Editing a minibinder against an Enterobacterales DNA-binding protein

The target was a DNA-binding protein from Enterobacterales, or possibly one domain of it, with this sequence: MATMIKKGAGIKLPDCPIVFYLPQPSLSLTDYAAQTGQTERAVRQQADNNQLVLMKEKAGRERRVNMVYLLLSAYEEAQEALSQKVK

The starting minibinder had this sequence: SMTIEEFLVTLAELARKKGDKELRLIAYELFEAVFGPEKVDPEFFEAYNNDIEAFVEIVKEAVKERLEELAS

Modelled complex:
């Protein structure tokens, strides 16, 4: 699977190829809700309020969560947490 | 640079600390990718869904065992 991730605002690409561990680069809002144990309404509200990063979709297509962005964001957050422990 | 093992443990701990469902999902997917589907057994699945403390402990113990094997 080739990475499709562009560097977002403030997100650095990791040194290791963690993207290869991701089973799917995106999930529908329905699947994301099911996999996170949330209602579809809650996830739709998150998407509507710009609290989820979505794939760029054509008009009339179902919205999909950008799982690659979430993975990279999680990596940065974990890296920050580890650097604070090294103090 | 962070190893995949450090990443996974740190994610599980952060998911617990923050109550963050996104981090929990990523940790679950990484666990399966690193250890294989046979390690994602019913006990792990139940912990993921219902017992974040158990989920985190299973992740940490699996990583500890893996690192001990690599060191020996």

All structures and effects described here came from computed predictions, and none was measured.

The first trial made S1T and K18Q in the starting design, which served as the template until an edit improved on it. Binder S1, at the N-terminus, lay against target D15, and K18, in the first helix, formed a salt bridge with target E77. Evaluating the pair suggested much poorer binding, and the edits were dropped. The binder could no longer be placed reliably. Glutamine cannot supply the charge for a salt bridge, a plausible cause, although S1T may have contributed.

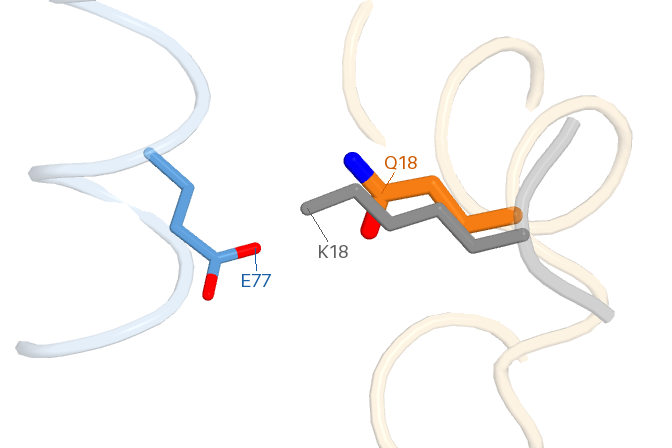
K18Q is shown with target E77, with the old side chain in gray, the new one in orange and the target in blue. Throughout, dashed lines are the polar contacts of just the one model drawn; the text goes by what most predictions agree on, which may be fewer bonds.

The second trial made K21T in the second helix, where the lysine rested against target Q38. The edit lowered predicted affinity and was discarded. Threonine only grazed target T36 and Q38, and binder R24 lost its hydrogen bond to the target T36 backbone. A short, branched side chain may have supported this region less well.

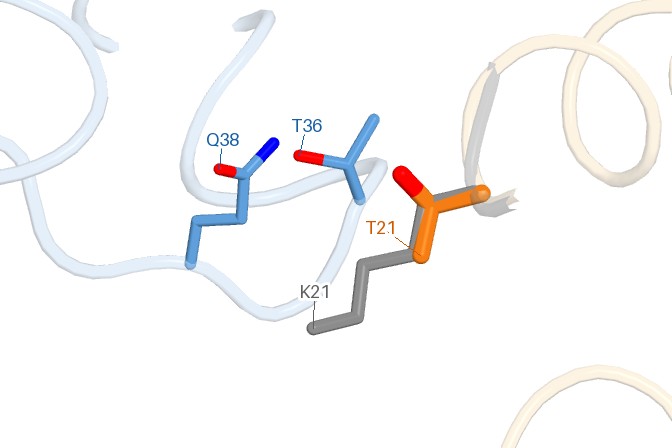
K21T is shown with target T36 and Q38.

The third trial made L14K in the first helix, where the leucine lay against target E77, A78 and A81. In the model, this left the binder far worse at binding, and it was not kept. No dependable arrangement of the complex emerged. Although E77 offered an opposite charge, the two alanines probably made a poor environment for lysine's amino group.

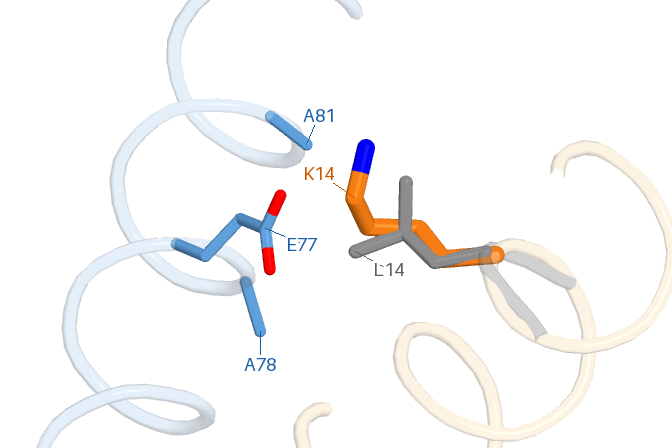
L14K is shown with target E77, A78 and A81.

The fourth trial made Y28F, removing a hydroxyl from a second-helix residue that had no consistent contact with the target. Set against the template, the variant showed superior predicted binding and became the new template. Phenylalanine made no consistent contact either, so the contacts did not explain the gain.

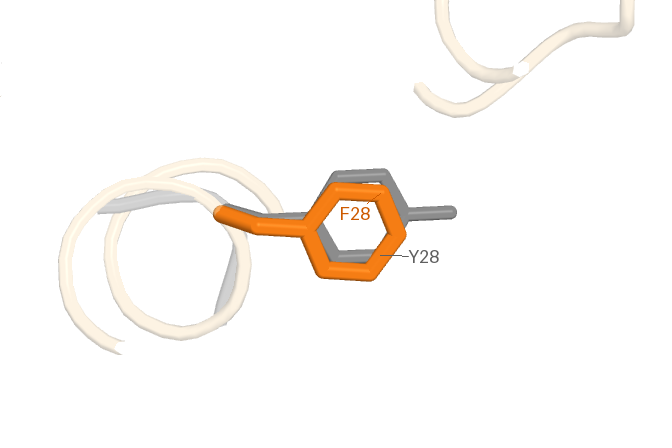
Y28F is shown, with no target residue near enough to be drawn.

The fifth trial combined E22R and E29N in the second helix. E22 hydrogen-bonded to target Y32, and E29 touched target P23. Predicted affinity improved, and both edits entered the template. R22 hydrogen-bonded to the backbone of target Q51 and lay against L70, while N29 still touched P23 and binder V34 lost contact with target Y21. Arginine's long stem and hydrogen-bonding tip could suit such a mixed surface, but neither edit was tested alone.

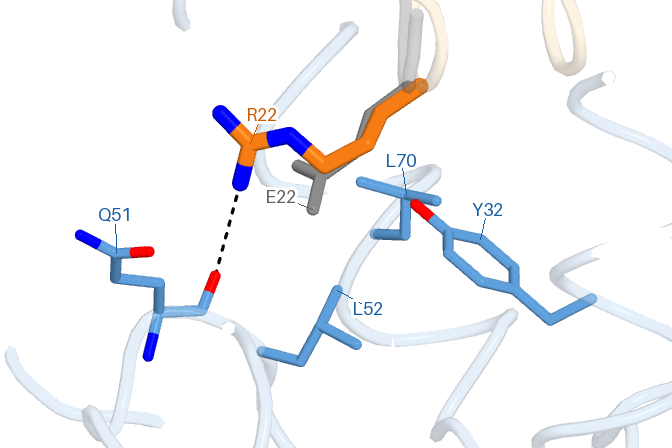
E22R is shown with target Y32, Q51, L52 and L70.

The sixth trial combined L23E with N29E, restoring the original residue at position 29. In the second helix, L23 rested on target A74 and N29 on target P23. The prediction was that binding went down, so the template stood. E29 kept the P23 contact and binder V34 regained target Y21, but E23 sat close to target E77. Repulsion between these carboxylates was a likely cost, though it could not be separated from the reversion.

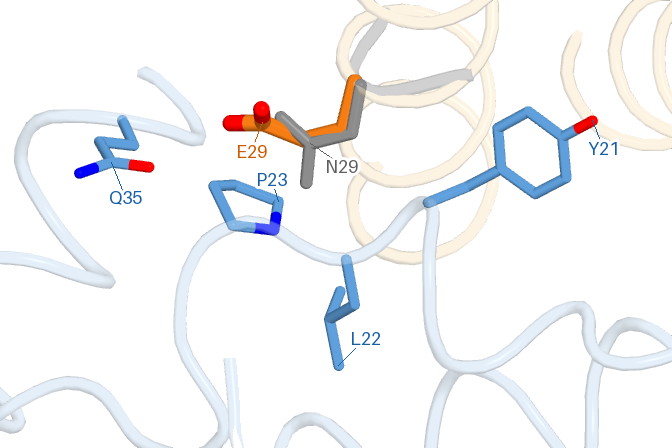
N29E is shown with target Y21, L22, P23 and Q35.

The seventh trial made L23K, replacing the same leucine on target A74. Assessment of this variant suggested better binding, and it became the template. K23 lay along target E77 and formed a salt bridge with it, while binder R22 gained hydrogen bonds to target Y32 and Q46. Together with the previous trial, this implied that position 23 responded to the negative charge of E77.

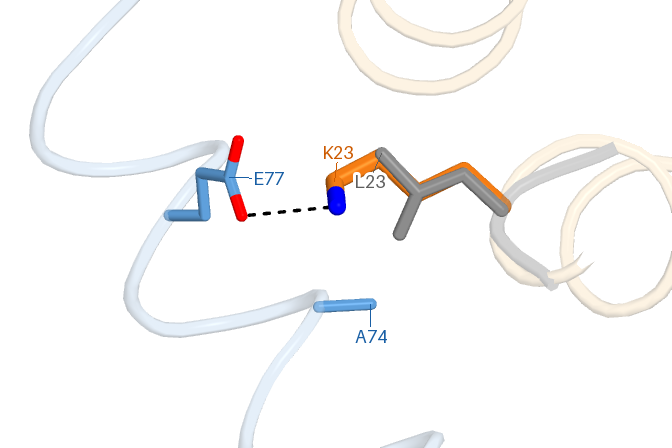
L23K is shown with target A74 and E77.

The eighth trial made M2A in the N-terminal loop, where methionine spread across target Y75, A78, Q79 and L82. The edit reduced modelled affinity and was set aside. Alanine merely brushed Q79 and L82. A single methyl group was probably too small to cover this largely nonpolar patch.

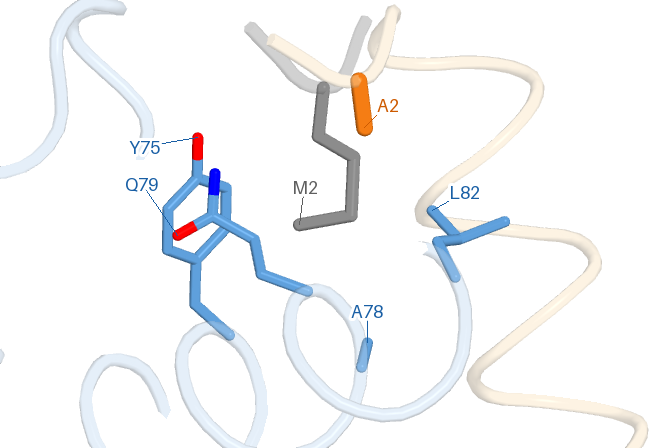
M2A is shown with target Y75, A78, Q79 and L82.

The ninth trial combined T10H and R24F. T10, in the first helix, touched target A78, and R24, in the second, hydrogen-bonded to the target T36 backbone. The modelled binder appeared much worse at binding, and neither edit was kept. Its position on the target became uncertain. Histidine may have crowded the facing helix, and phenylalanine's ring could not replace the hydrogen bond, so either edit could have been responsible.

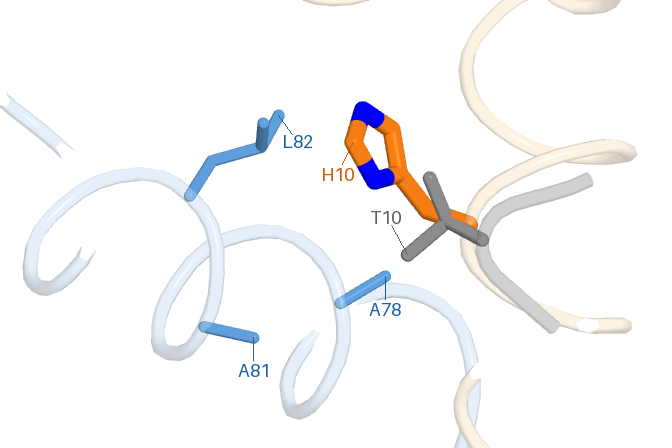
T10H is shown with target A78, A81 and L82.

The tenth trial combined R24E and L30V in the second helix. R24 held the target T36 backbone, and L30 lay against target Y21. Compared with the template, the variant had far inferior predicted binding and was rejected. V30 still touched Y21, but E24 found no lasting partner. Binder K21 also left target Q38, and binder Y48 lost its hydrogen bond to the target Q35 backbone. Glutamate cannot donate a hydrogen bond to a backbone carbonyl as arginine can, which may have loosened this region, although the smaller valine could also have mattered.

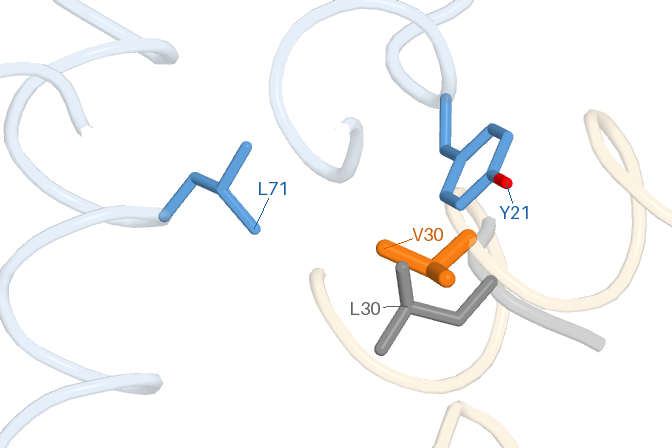
L30V is shown with target Y21 and L71.

The eleventh trial made F7W in the first helix, where phenylalanine nestled among target L71, A74, Y75 and A78. Computed affinity was greatly reduced, and the template was retained. Tryptophan kept L71 and Y75 and reached target I18 and Y21, but left both alanines. The larger ring apparently could not occupy the same seat, and its new contacts did not compensate.

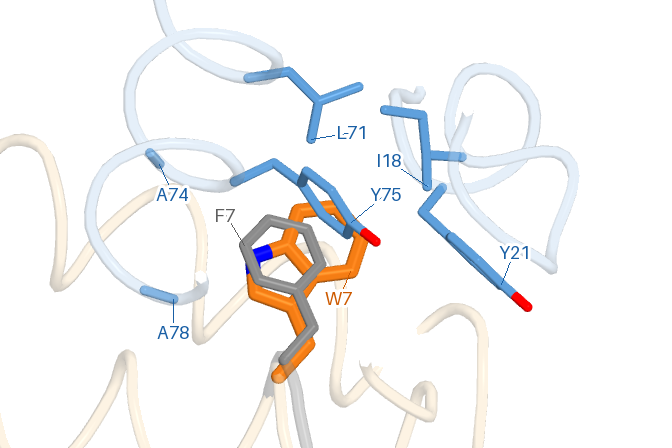
F7W is shown with target I18, Y21, L71, A74, Y75 and A78.

The twelfth trial made K23R, replacing the lysine that both lay along target E77 and paired with its charge. Binding was predicted to fall, so lysine stayed. Arginine preserved the salt bridge but lost the close packing, and binder R22 lost its hydrogen bond to target Y32. Side-chain shape therefore seemed to matter here as well as charge.

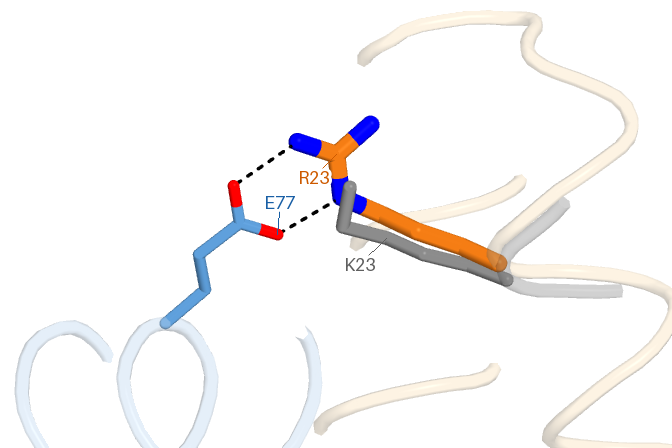
K23R is shown with target E77.

The thirteenth trial made F7L at the site bounded by target L71, A74, Y75 and A78. The calculation suggested essentially unchanged binding, and the template kept its phenylalanine. Leucine touched only Y75, but binder L11 reached target A78 and binder I26 reached A74, while binder D20 came near the like-charged target E77. Neighboring nonpolar residues may have covered some of the surface that the smaller side chain gave up.

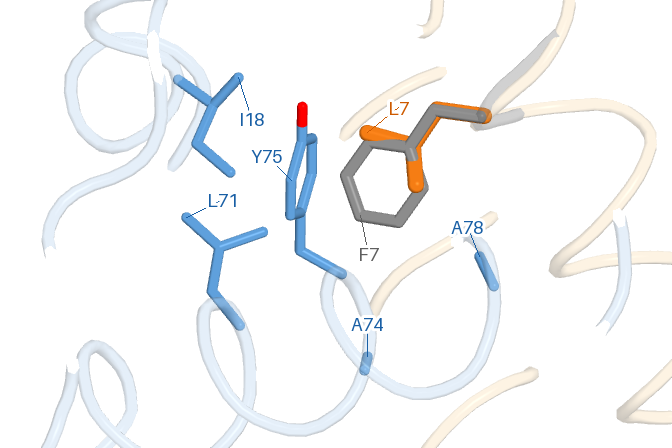
F7L is shown with target I18, L71, A74, Y75 and A78.

The fourteenth trial paired F7L with K21Q, changing both that phenylalanine and the lysine resting on target Q38. The pair kept predicted affinity about the same and was not adopted. L7 again touched only target Y75, and Q21 lightly brushed T36 and Q38. Since F7L alone was neutral, K21Q seemed tolerated too. Unlike threonine, glutamine left binder R24's hydrogen bond intact, hinting that a long, flexible side chain mattered more at position 21 than a charge.

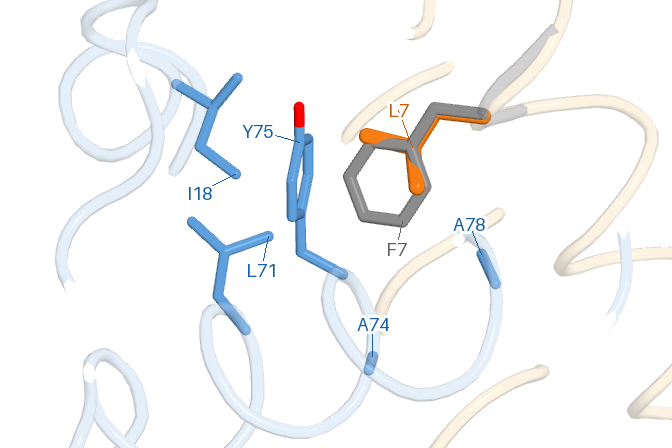
F7L is shown with target I18, L71, A74, Y75 and A78.

The fifteenth trial combined M2I and E13D. M2 covered target Y75, A78, Q79 and L82, and E13, in the first helix, formed a salt bridge with target K85. In the model, the binder was no better or worse at binding, and the template remained. I2 kept methionine's contacts and added a hydrogen bond to Y75 through its own backbone, while the shorter D13 lost the bridge. Either the bridge contributed little or the isoleucine offset its loss.

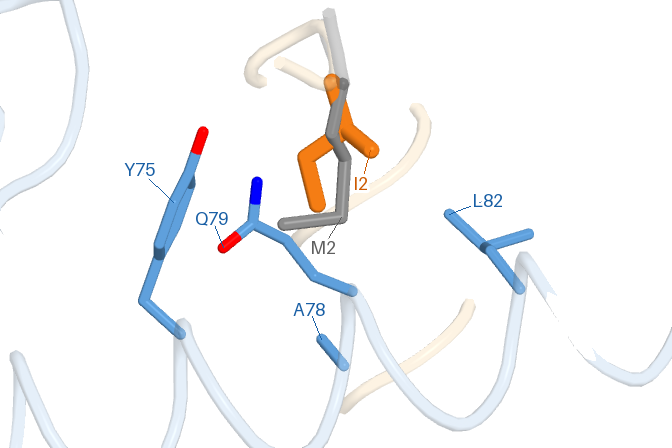
M2I is shown with target Y75, A78, Q79 and L82.

The sixteenth trial made F7Y, adding a hydroxyl to the ring seated among target L71, A74, Y75 and A78. Against the template, its predicted binding proved inferior, and it was discarded. Tyrosine retained only Y75 and A78. Binder I4 shifted from target Y21 to I18 and V19, and binder L25 lost target Y32 and M67. The site seemed to accept a smaller nonpolar residue more readily than a larger or more polar one.

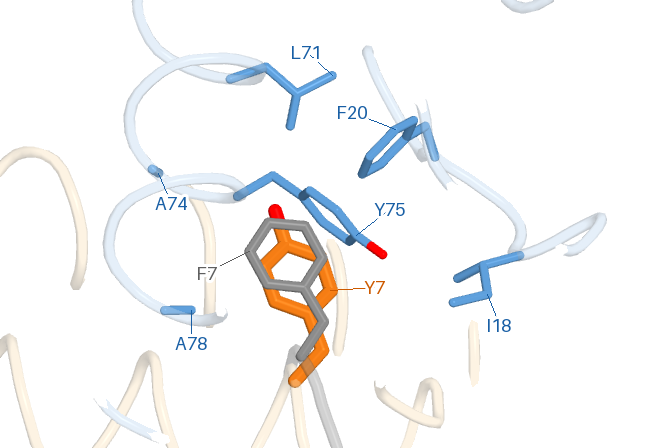
F7Y is shown with target I18, F20, L71, A74, Y75 and A78.

The seventeenth trial combined L14I and I26V. L14, in the first helix, touched target E77 and A81, and I26, in the second, touched target L71. Predicted affinity was about unchanged, and the edits were not carried forward. I14 kept only E77, V26 moved to target A74, and binder K23 also reached A74. Both replacements preserved nonpolar character, which may explain why they were tolerated together whereas lysine at position 14 was not.

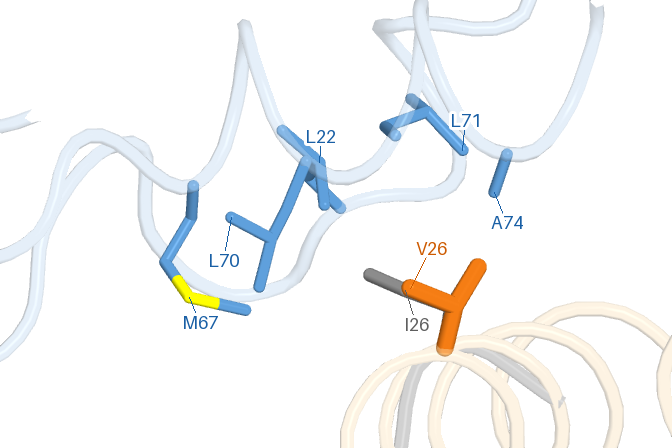
I26V is shown with target L22, M67, L70, L71 and A74.

The eighteenth trial combined M2Y and L11Y. M2 spanned target Y75, A78, Q79 and L82, while L11, in the first helix, only grazed target A74. Computed binding dropped sharply, and the template stood. Y2 touched target L82 and hydrogen-bonded to the S83 backbone, while Y11 lay on A74, Y75 and A78 and hydrogen-bonded to the Y75 backbone. However, binder F7 moved from target L71 and A74 toward Q79 and L82, and binder I4 lost target Y21. The two bulky rings, whose effects were not separated, probably displaced the first helix at a cost greater than their new bonds repaid.

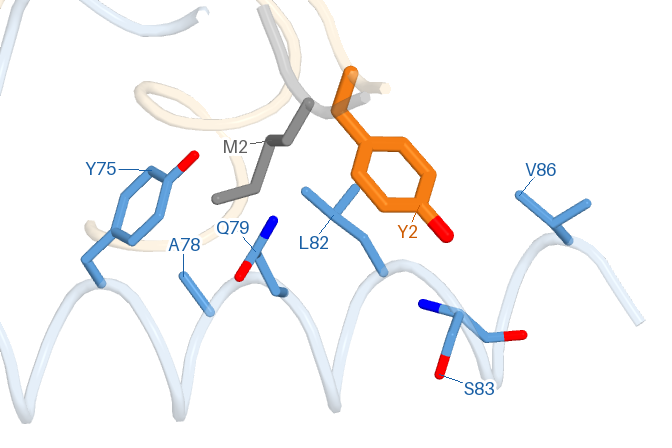
M2Y is shown with target Y75, A78, Q79, L82, S83 and V86.

The best design overall was that of the seventh trial, carrying E22R, L23K, Y28F and E29N. It had a confidently modelled interface and was predicted to bind far better than the start. Its sequence was: SMTIEEFLVTLAELARKKGDKRKRLIAFNLFEAVFGPEKVDPEFFEAYNNDIEAFVEIVKEAVKERLEELAS

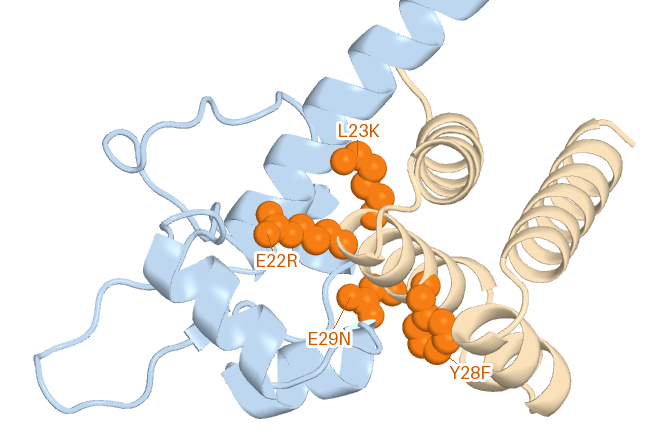
The final complex is shown with the target in pale blue, the binder in pale orange and the side chains that differ from the start as orange spheres.

The predictions favored well-fitted nonpolar side chains along the target helix running from L71 to L82: methionine or possibly isoleucine at binder position 2, phenylalanine or leucine at 7, and an aliphatic residue at 14. Binder L25 and I26 extended this packing to target M67 and L71, while binder I4, L30 and A33 covered target Y21.

Around this core, the predictions favored positive charge facing target E77, with lysine preferred at binder position 23 and K18 retained. The best design also used R22 to hydrogen-bond to target Y32, Q46 and Q51, R24 to hold the target T36 backbone, and a long polar side chain at 21. Phenylalanine was preferred to tyrosine at 28, for reasons the contacts did not reveal. The predictions disfavored alanine at 2, tryptophan or tyrosine at 7, lysine at 14, threonine at 21 and arginine at 23. Less certainly, because the edits came in pairs, they argued against glutamate at 23, replacing K18 or R24, and adding bulky rings at 2, 10 or 11.